F110, a large aromatic residue on a target helix, sits where the first helix of a 70-residue minibinder crosses the surface. The target is a core-binding (CB) domain-containing protein from *Acinetobacter*. Around F110 lie P107, the nonpolar side chains of M130, A135 and I141, and charged neighbours such as R114, E131 and R142. The binder covers them with helix 1 and helix 3.

Everything below is computed, not measured: a structure prediction model's view of the interface, with no assay behind it, decides how each mutant is judged.

Each mutant is built on the template, the best design so far, and replaces it only if predicted to bind better. Before reading each result, try to guess it.

Target sequence: MKLPKAIKRGDSWRICVNFNNKRHTSTHDTEKQATEWAARKLIELKDADKNKDNNQLPQHTYKEAIEYYMAHVTPKKKGARWETLRYKKLLRENVDLVNTYLEDLKPIQFSQFRDKRLKEVTSTSVNREMELLSAVLHHAIRELGWLRAPYDYC

Binder sequence, the first template: SFELARILLMFGEDMVRNSPDPNPDDFRDLARMIRALRAGDRRALKRAYGRLYDRYREAMERREERRRRQ

Predicted starting complex, target first:
């Protein structure tokens, strides 16, 4: 998106920023002030638009997704008691990860989890824990729509 | 988001690596995920991940059944 040109109006300068079919107009004492306002306004509008896209979906933490899964999915499985205990342990021992909003999750958080746990338990146990984490995320995307998945926005 | 797509790819790689019942389609779907990520093709990414995940879950369930019988 290009910056608009300021137009001189008597002793002042008028400028208009169009964004998402809305006009934003301001008047300034100098051309430089008008241009600077337009640049800041465009950044502000882009940041607000990004937040609006994030707000099209409910904001949920990983903890909320895990708790939902434990309440609605885990009870239907064989081994539900074991799986519930494992999720409770994950919630207790990974406070920073589970309190992350789903939309803010990053691959590094899962790499760090895996690396830490490999120092404490067998690779088979770590793989099991990674499966528990991925099942919750998959359910949140596929069944709940709690995450802006890459395929929901073209 | 782009970060979500990278997380899904990471899980997909783990599923291929750790499958107890390897299937040639696992590798094909992982390759499809990589191509979809590069192309920004979010629907192709979802479809490939979904197939890989479902097949992996079925393989894990078969392994659990075998262990219970032993």
């Amino acid at each position: 998106m290009k910056l608009p040109k300021a137009i001189k109006r008597g002793d002042s300068w008028r400028i208009c920023v169009n964004f998402n079919n809305k006009r934003h107009t301001s008047t300034h004492d100098t051309e430089k002030q008008a241009t600077e306002w337009a640049a800041r306004k465009l950044i502000e509008l882009k940041d607000a638009d990004k937040n609006k896209d994030n707000n099209q979906l409910p904001q949920h933490t990983y903890k909320e997704a895990i708790e939902y899964y434990m309440a609605h999915v885990t009870p239907k499985k064989k081994g539900a008691r074991w799986e519930t205990l494992r999720y409770k342990k994950l919630l207790r021992e990974n406070v920073d990860l589970v309190n992350t909003y789903l939309e803010d999750l990053k691959p590094i958080q899962f790499s760090q989890f895996r690396d830490k746990r490999l120092k404490e338990v067998t690779s088979t146990s770590v793989n099991r824990e990674m499966e528990l984490l991925s099942a919750v995320l998959h359910h949140a995307i596929r069944e709940l729509g709690w995450l802006r998945a890459p395929y929901d926005y073209c | 988001s782009f970060e979500l797509a990278r997380i899904l790819l990471m899980f997909g790689e783990d599923m291929v690596r750790n499958s107890p019942d390897p299937n040639p389609d696992d590798f094909r779907d992982l390759a499809r995920m990589i191509r979809a990520l590069r192309a920004g093709d979010r629907r192709a990414l979802k479809r490939a991940y979904g197939r890989l995940y479902d097949r992996y879950r079925e393989a894990m369930e078969r392994r659990e059944e075998r262990r219970r019988r032993q």

## Mutant 1: A5G and I7A

Both swaps are in helix 1. The binder's I7 packs against L105, K106, P107 and F110 of the target; A5 has no steady contact. In what direction, if any, would A5G plus I7A move binding to the target?

Result: Sharply downward, by prediction. The model no longer settles on a reliable placement, so there are no new contacts to read. Alanine is much smaller than isoleucine and probably fills the P107–F110 area poorly, though A5G may contribute. The template stays.

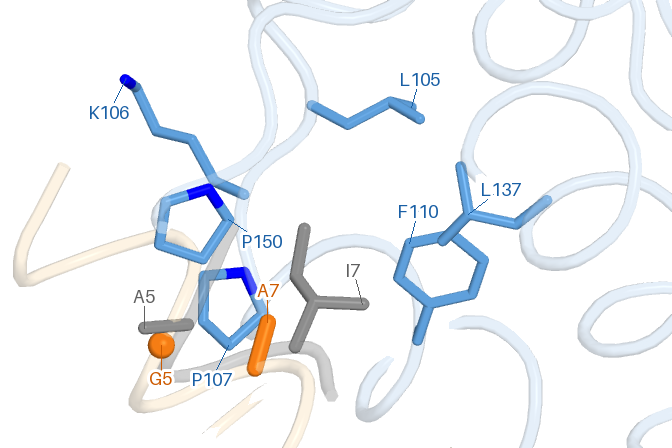
I7A and A5G near L105, K106, P107 and F110 of the target, with the old side chains gray, the new ones orange and target residues blue. In every panel, a dashed line is a polar contact in that particular model; the description keeps to bonds found in a majority of the models.

## Mutant 2: I7M and Y49L

I7 is tested again, this time with Y49 in helix 3, which packs on the target's H138. What consequence does I7M plus Y49L have for the binding of the binder to the target?

Result: Binding is predicted to become much weaker, again with no dependable pose. Y49L removes an aromatic ring facing H138, a plausible cost, but the two swaps cannot be separated. The template stays.

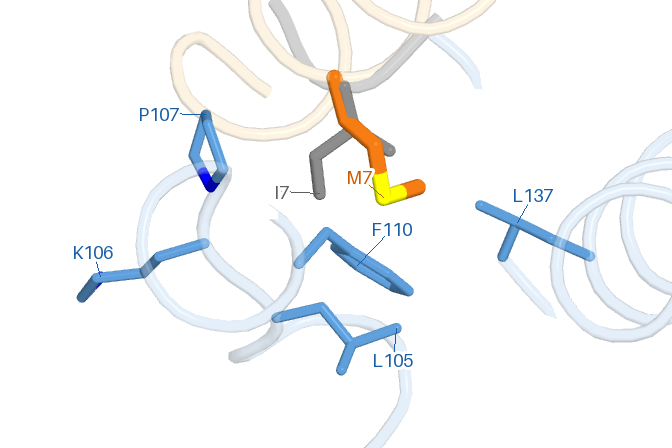
I7M beside L105, K106, P107 and F110 of the target.

## Mutant 3: P24S and Y56F

P24, in helix 2, has no steady target contact. Y56, in helix 3, packs on the target's E131 and hydrogen-bonds to it. True or false: compared with the template, P24S plus Y56F changes binding to the target very little.

Result: False; predicted binding deteriorates, and the placement becomes uncertain. Phenylalanine lacks tyrosine's hydroxyl, so it cannot keep a side-chain hydrogen bond to E131. That may explain the drop, although P24S came along too. The template stays.

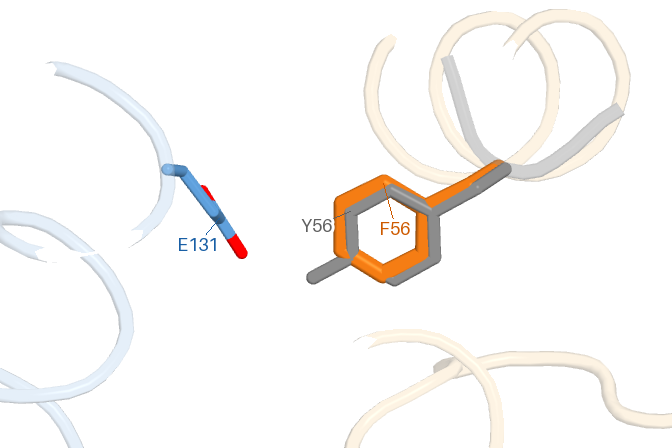
Y56F beside E131 of the target.

## Mutant 4: F11L and Y49F

F11, in helix 1, packs on F110, M130, S134 and L137 of the target; Y49, in helix 3, packs on H138. Give a verdict on F11L plus Y49F: tighter, looser, or same binding?

Result: Much looser, by prediction, with no trustworthy pose. Leucine is smaller than phenylalanine and has no ring, so it probably covers this broad nonpolar patch less well. Y49F may share the blame. The template stays.

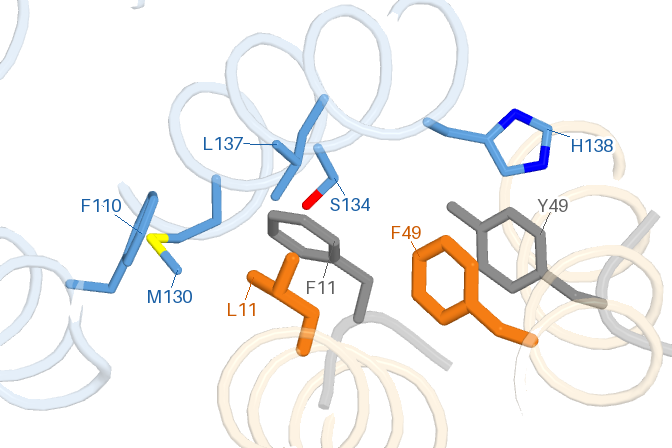
F11L and Y49F near F110, M130, S134, L137 and H138 of the target.

## Mutant 5: A5V and Y53G

A5 still has no steady contact. Y53, in helix 3, packs on the target's A135 and H138. How does the A5V plus Y53G mutant stack up against the template on binding?

Result: Far behind it, in the model's estimate, and the pose is unreliable. Glycine has no side chain to cover A135 and H138, the likelier source of trouble, though the pair doesn't prove it. The template stays.

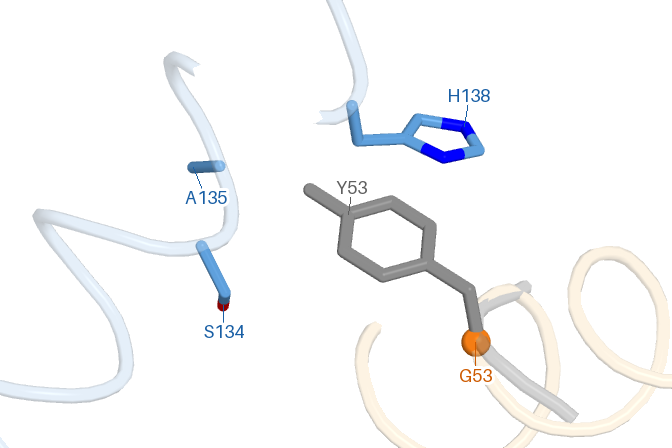
Y53G near S134, A135 and H138 of the target.

## Mutant 6: E3N and K46R

E3, in helix 1, only grazes L105, K106 and P107 of the target. K46, in helix 3, packs on Y151. In what direction, if any, would E3N plus K46R move binding to the target?

Result: No clear direction; predicted binding stays about where it was. N3 now packs on K106 and P107. R46 packs on I141, hydrogen-bonds to its backbone and forms a salt bridge with D152, while the binder's F11 loses L137. The gains and the loss may offset each other. The template stays.

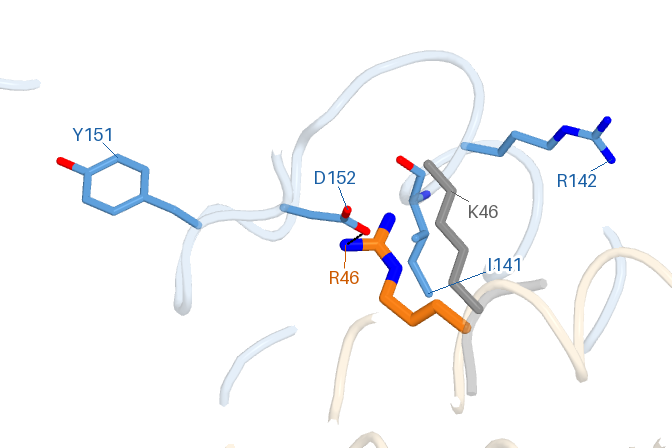
K46R near I141, R142, Y151 and D152 of the target.

## Mutant 7: Y49W and Y53F

Both residues are in helix 3: Y49 packs on the target's H138, and Y53 on A135 and H138. What consequence does Y49W plus Y53F have for the binding of the binder to the target?

Result: Binding is predicted to become stronger. W49 packs on H138 and also hydrogen-bonds to it; F53 keeps both of its contacts. Tryptophan's larger aromatic surface may suit H138, but the pair shares the credit. Both swaps join the template.

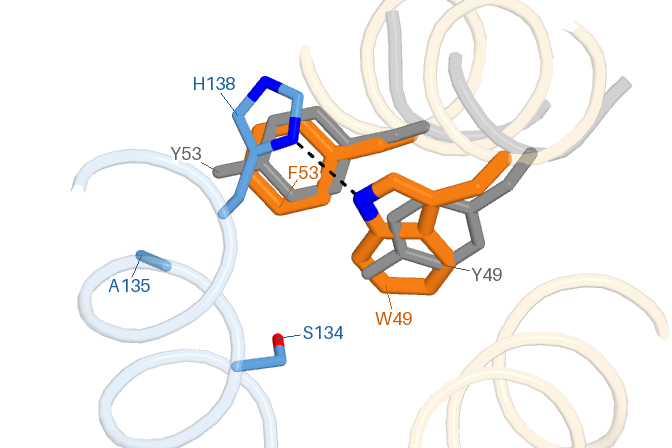
Y53F and Y49W near S134, A135 and H138 of the target.

## Mutant 8: E3N and R42E

In the new template, E3 packs on K106 and P107 of the target, while R42, at the start of helix 3, packs on Y151. True or false: compared with the template, E3N plus R42E changes binding to the target very little.

Result: True, by prediction. N3 keeps the same two contacts, and E42 lightly touches R148, Y151 and Y153. The reversed charge now sits near the positive R148, which may soften the loss of R42's packing. The template stays.

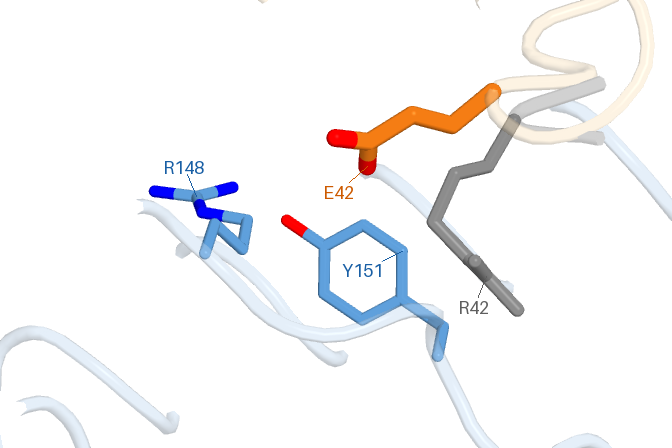
R42E near R148 and Y151 of the target.

## Mutant 9: L8W and M10I

Both swaps are in helix 1. L8 packs on the target's I141, and M10 on F110. Give a verdict on L8W plus M10I: tighter, looser, or same binding?

Result: Much looser, by prediction, with no stable placement. Tryptophan is far bulkier than leucine and may not fit near I141, but M10I could also matter. The template stays.

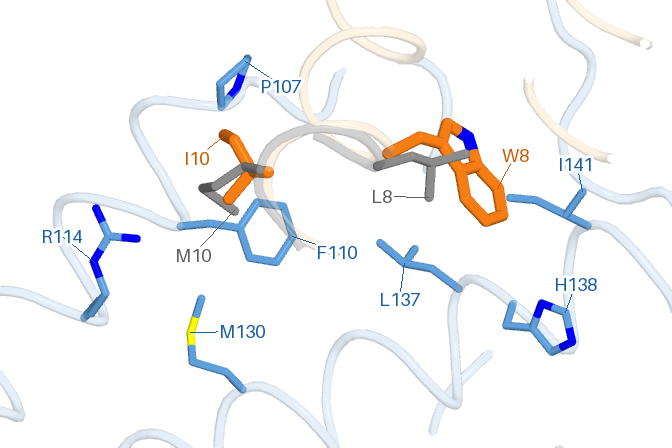
M10I and L8W near P107, F110, M130, L137 and I141 of the target.

## Mutant 10: R51K and M60A

Both residues are in helix 3. R51 has no steady target contact, and M60 merely brushes E131. How does the R51K plus M60A mutant stack up against the template on binding?

Result: Behind it, by prediction. Neither new residue holds a steady contact, and the binder adopts a different pose. The small contact lost at M60 doesn't readily explain that, so the cause stays open. The template stays.

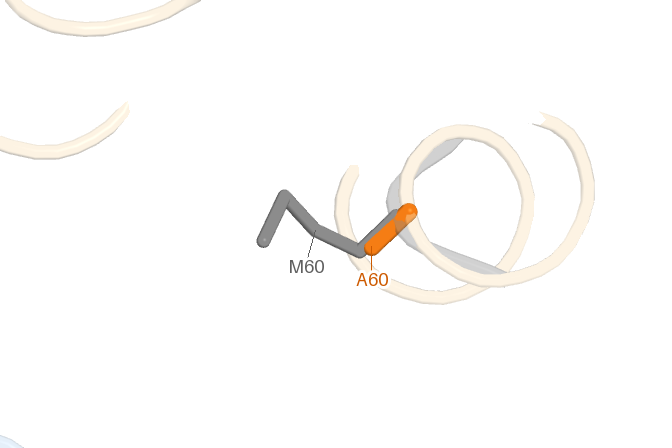
M60A, with no target residue close enough to be drawn.

## Mutant 11: K46I

K46, in helix 3, now packs on the target's I141. In what direction, if any, would K46I alone move binding to the target?

Result: Downward, by prediction. I46 packs on I141 and A149, both nonpolar, yet elsewhere the binder's L4 loses I141 and W49 loses its hydrogen bond to H138. Those losses may outweigh the better-matched packing. The template stays.

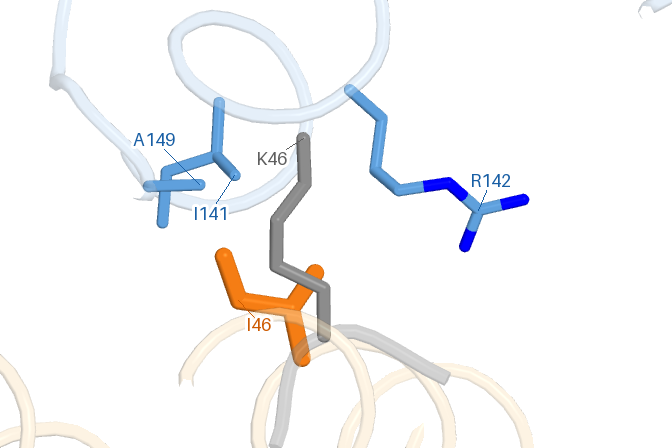
K46I near I141, R142 and A149 of the target.

## Mutant 12: G40R and M60Y

G40, in the loop before helix 3, has no steady target contact; M60 just brushes E131. What consequence does G40R plus M60Y have for the binding of the binder to the target?

Result: Binding is predicted to become much weaker. The pose changes: R40 finds no steady contact, and Y60 only skims the target's K5. The contacts don't show which swap is responsible. The template stays.

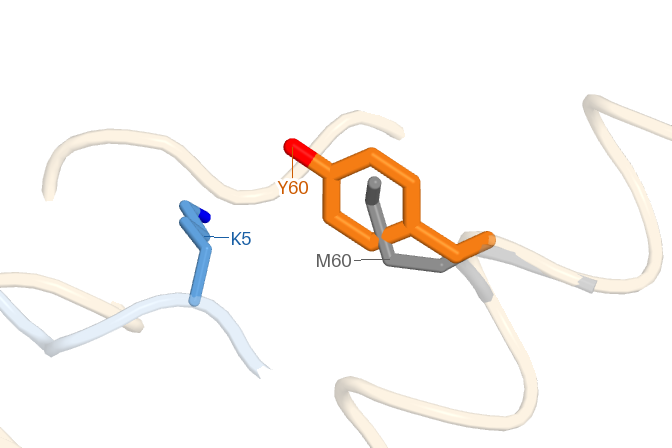
M60Y near K5 of the target.

## Mutant 13: L4I and F53W

L4, in helix 1, packs on I141 and L147 of the target; F53, in helix 3, packs on A135 and H138. True or false: compared with the template, L4I plus F53W changes binding to the target very little.

Result: False; predicted binding deteriorates badly. The binder moves elsewhere, with I4 on the target's R40 and I43, and W53 on E31, K32 and T35. Tryptophan may be too large for F53's place, but L4I is not excluded. The template stays.

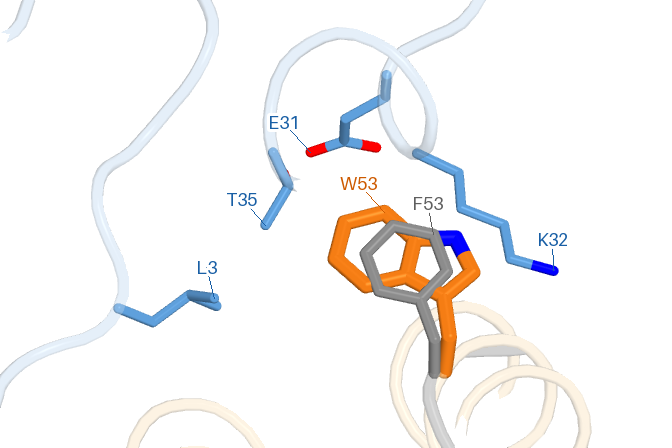
F53W near L3, E31, K32 and T35 of the target.

## Mutant 14: K46I and G50I

K46I returns with a partner. K46 packs on the target's I141, and G50, also in helix 3, barely reaches H138 and R142. Give a verdict on K46I plus G50I: tighter, looser, or same binding?

Result: Tighter, by prediction. I46 packs on A149 and I50 on R142. The binder's R42 gains a hydrogen bond to the backbone of R148, F53 reaches S134, and D54 hydrogen-bonds to H138. L4 and W49 show the same losses as with K46I alone, so adding G50I appears to make the difference, perhaps by supplying a side chain where glycine has none. Both swaps join the template.

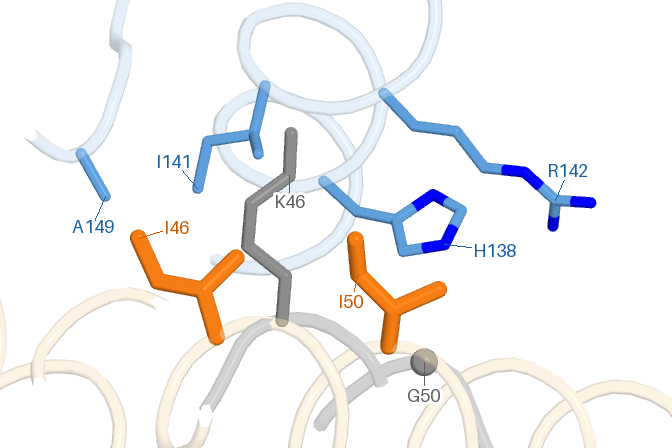
G50I and K46I near H138, I141, R142 and A149 of the target.

## Mutant 15: F53H and Y56K

F53 now packs on S134, A135 and H138 of the target; Y56 packs on and hydrogen-bonds to E131. How does the F53H plus Y56K mutant stack up against the template on binding?

Result: Behind it, by prediction. H53 hydrogen-bonds to S134 and keeps H138 but gives up A135, while K56 has no steady contact despite its charge being opposite to E131's. Histidine's more polar ring probably suits A135 less well. The template stays.

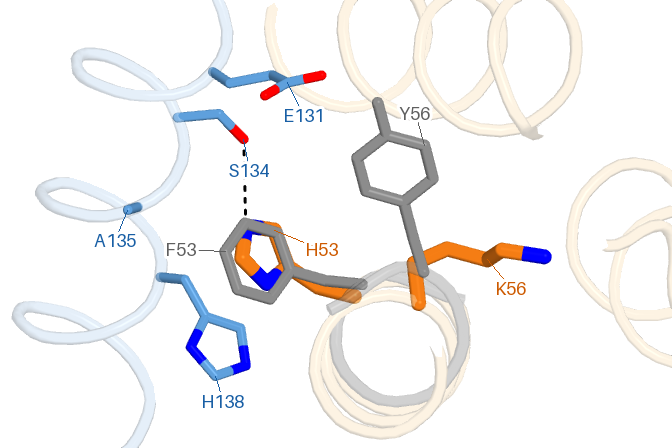
F53H and Y56K near E131, S134, A135 and H138 of the target.

## Mutant 16: E3N

E3, in helix 1, packs on the target's P107. In what direction, if any, would E3N alone move binding to the target?

Result: Upward, by prediction. N3 packs on K106 as well as P107. The extra contact may help; charge would not, since glutamate is the one that opposes lysine. E3N joins the template.

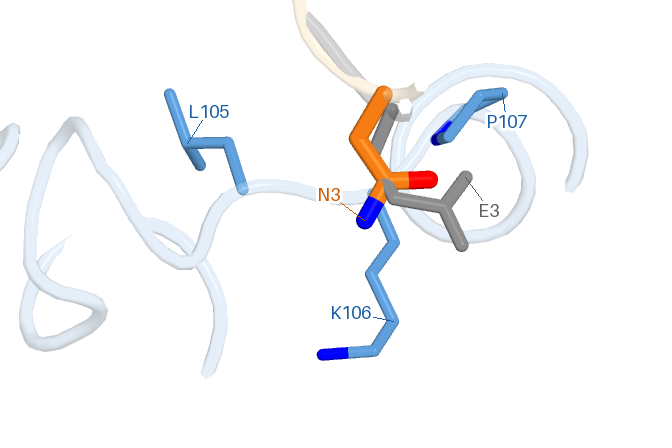
E3N near L105, K106 and P107 of the target.

## Mutant 17: D41M

D41, in the loop leading into helix 3, has no steady target contact. What consequence does D41M have for the binding of the binder to the target?

Result: Binding is predicted to become much weaker. M41 packs on Y151, L4 gains I141 and P150, and A5 gains P150. But the pose shifts: W49 loses H138, F53 loses A135, and Y56 loses its hydrogen bond to E131. The new contacts seem a poor exchange for those in helix 3. The template stays.

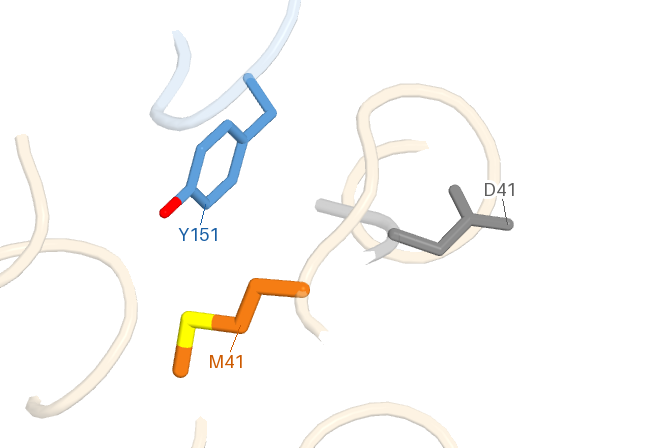
D41M near Y151 of the target.

## Mutant 18: A5M and R6E

Both swaps are in helix 1. A5 has no steady contact, and R6 packs on the target's P107. True or false: compared with the template, A5M plus R6E changes binding to the target very little.

Result: False; predicted binding improves. Yet M5 still has no steady contact and E6 packs on P107 just as R6 did, so the contacts don't explain the gain. Both swaps join the template.

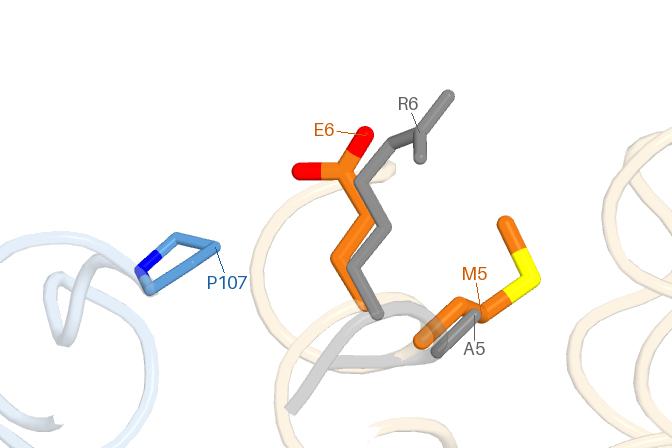
R6E and A5M near P107 of the target.

## Mutant 19: R42Q and F53Y

R42 now forms a salt bridge with the target's E103, hydrogen-bonds to the backbone of R148, and packs on A149 and P150. F53 packs on S134, A135 and H138. Give a verdict on R42Q plus F53Y: tighter, looser, or same binding?

Result: Much looser, by prediction. Q42 barely touches A149, and Y53 loses S134. Elsewhere N18 gains a hydrogen bond to N127, but M10 loses M130 and W49 loses L137. Glutamine is uncharged and cannot replace the salt bridge to E103, a likely part of the cost. The template stays.

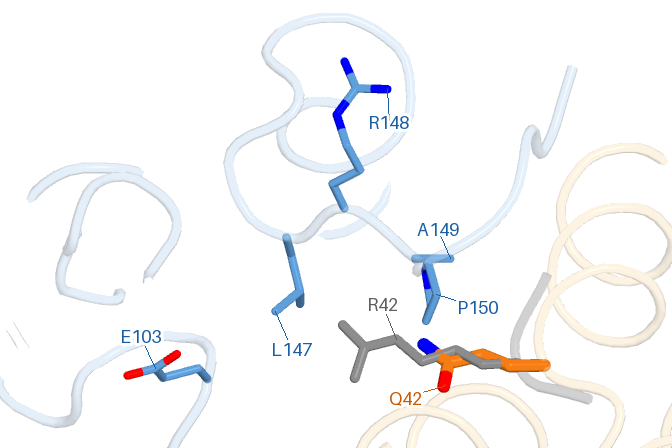
R42Q near E103, L147, R148, A149 and P150 of the target.

## The best design

The best design is mutant 18, carrying E3N, A5M, R6E, K46I, Y49W, G50I and F53 in place of Y53. It is predicted to bind far better than the starting design.

Final binder sequence: SFNLMEILLMFGEDMVRNSPDPNPDDFRDLARMIRALRAGDRRALIRAWIRLFDRYREAMERREERRRRQ

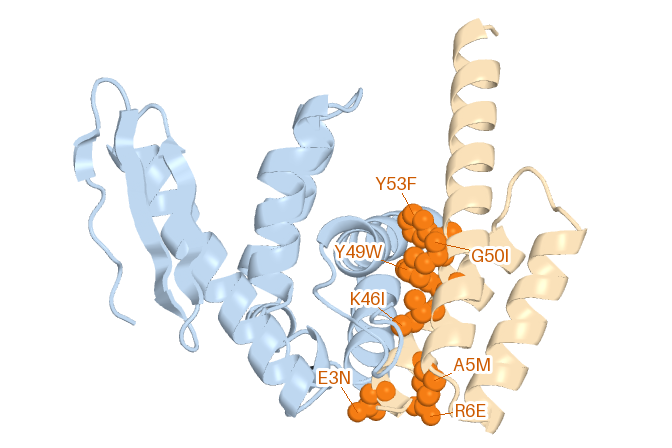
The whole final complex, with the target pale blue, the binder pale orange and the side chains that differ from the start shown as orange spheres.

## What this target wants from a binder

The predictions favor a nonpolar helix 1 against P107 and F110. I7 and F11 are the central residues; every swap tried at either was costly, though always alongside another. At position 3, asparagine is favored over glutamate, the clearest single-swap gain.

On helix 3, the area around A135 and H138 favors aromatic side chains: W49 and F53 together. At 53, glycine, histidine, tryptophan and tyrosine all did worse in their pairs, so phenylalanine looks best, without proof from a lone swap. Isoleucine at 50 is favored beside R142, at least when 46 is also isoleucine; K46I alone was unfavorable.

Polar partners matter at the edges. Y56 facing E131 is worth keeping, since both replacements came with losses. R42 is worth keeping once it pairs with E103, although a glutamate there was tolerated in an earlier template. D14 with R114 and D54 with R142 are sensible charge pairs that were never tested.

What to avoid, on these predictions: shrinking the nonpolar residues that face F110, and placing methionine at 41, which alone shifted the pose. Residues with little contact also deserve care, since pairs of swaps including M60 moved the whole binder for reasons the contacts do not reveal.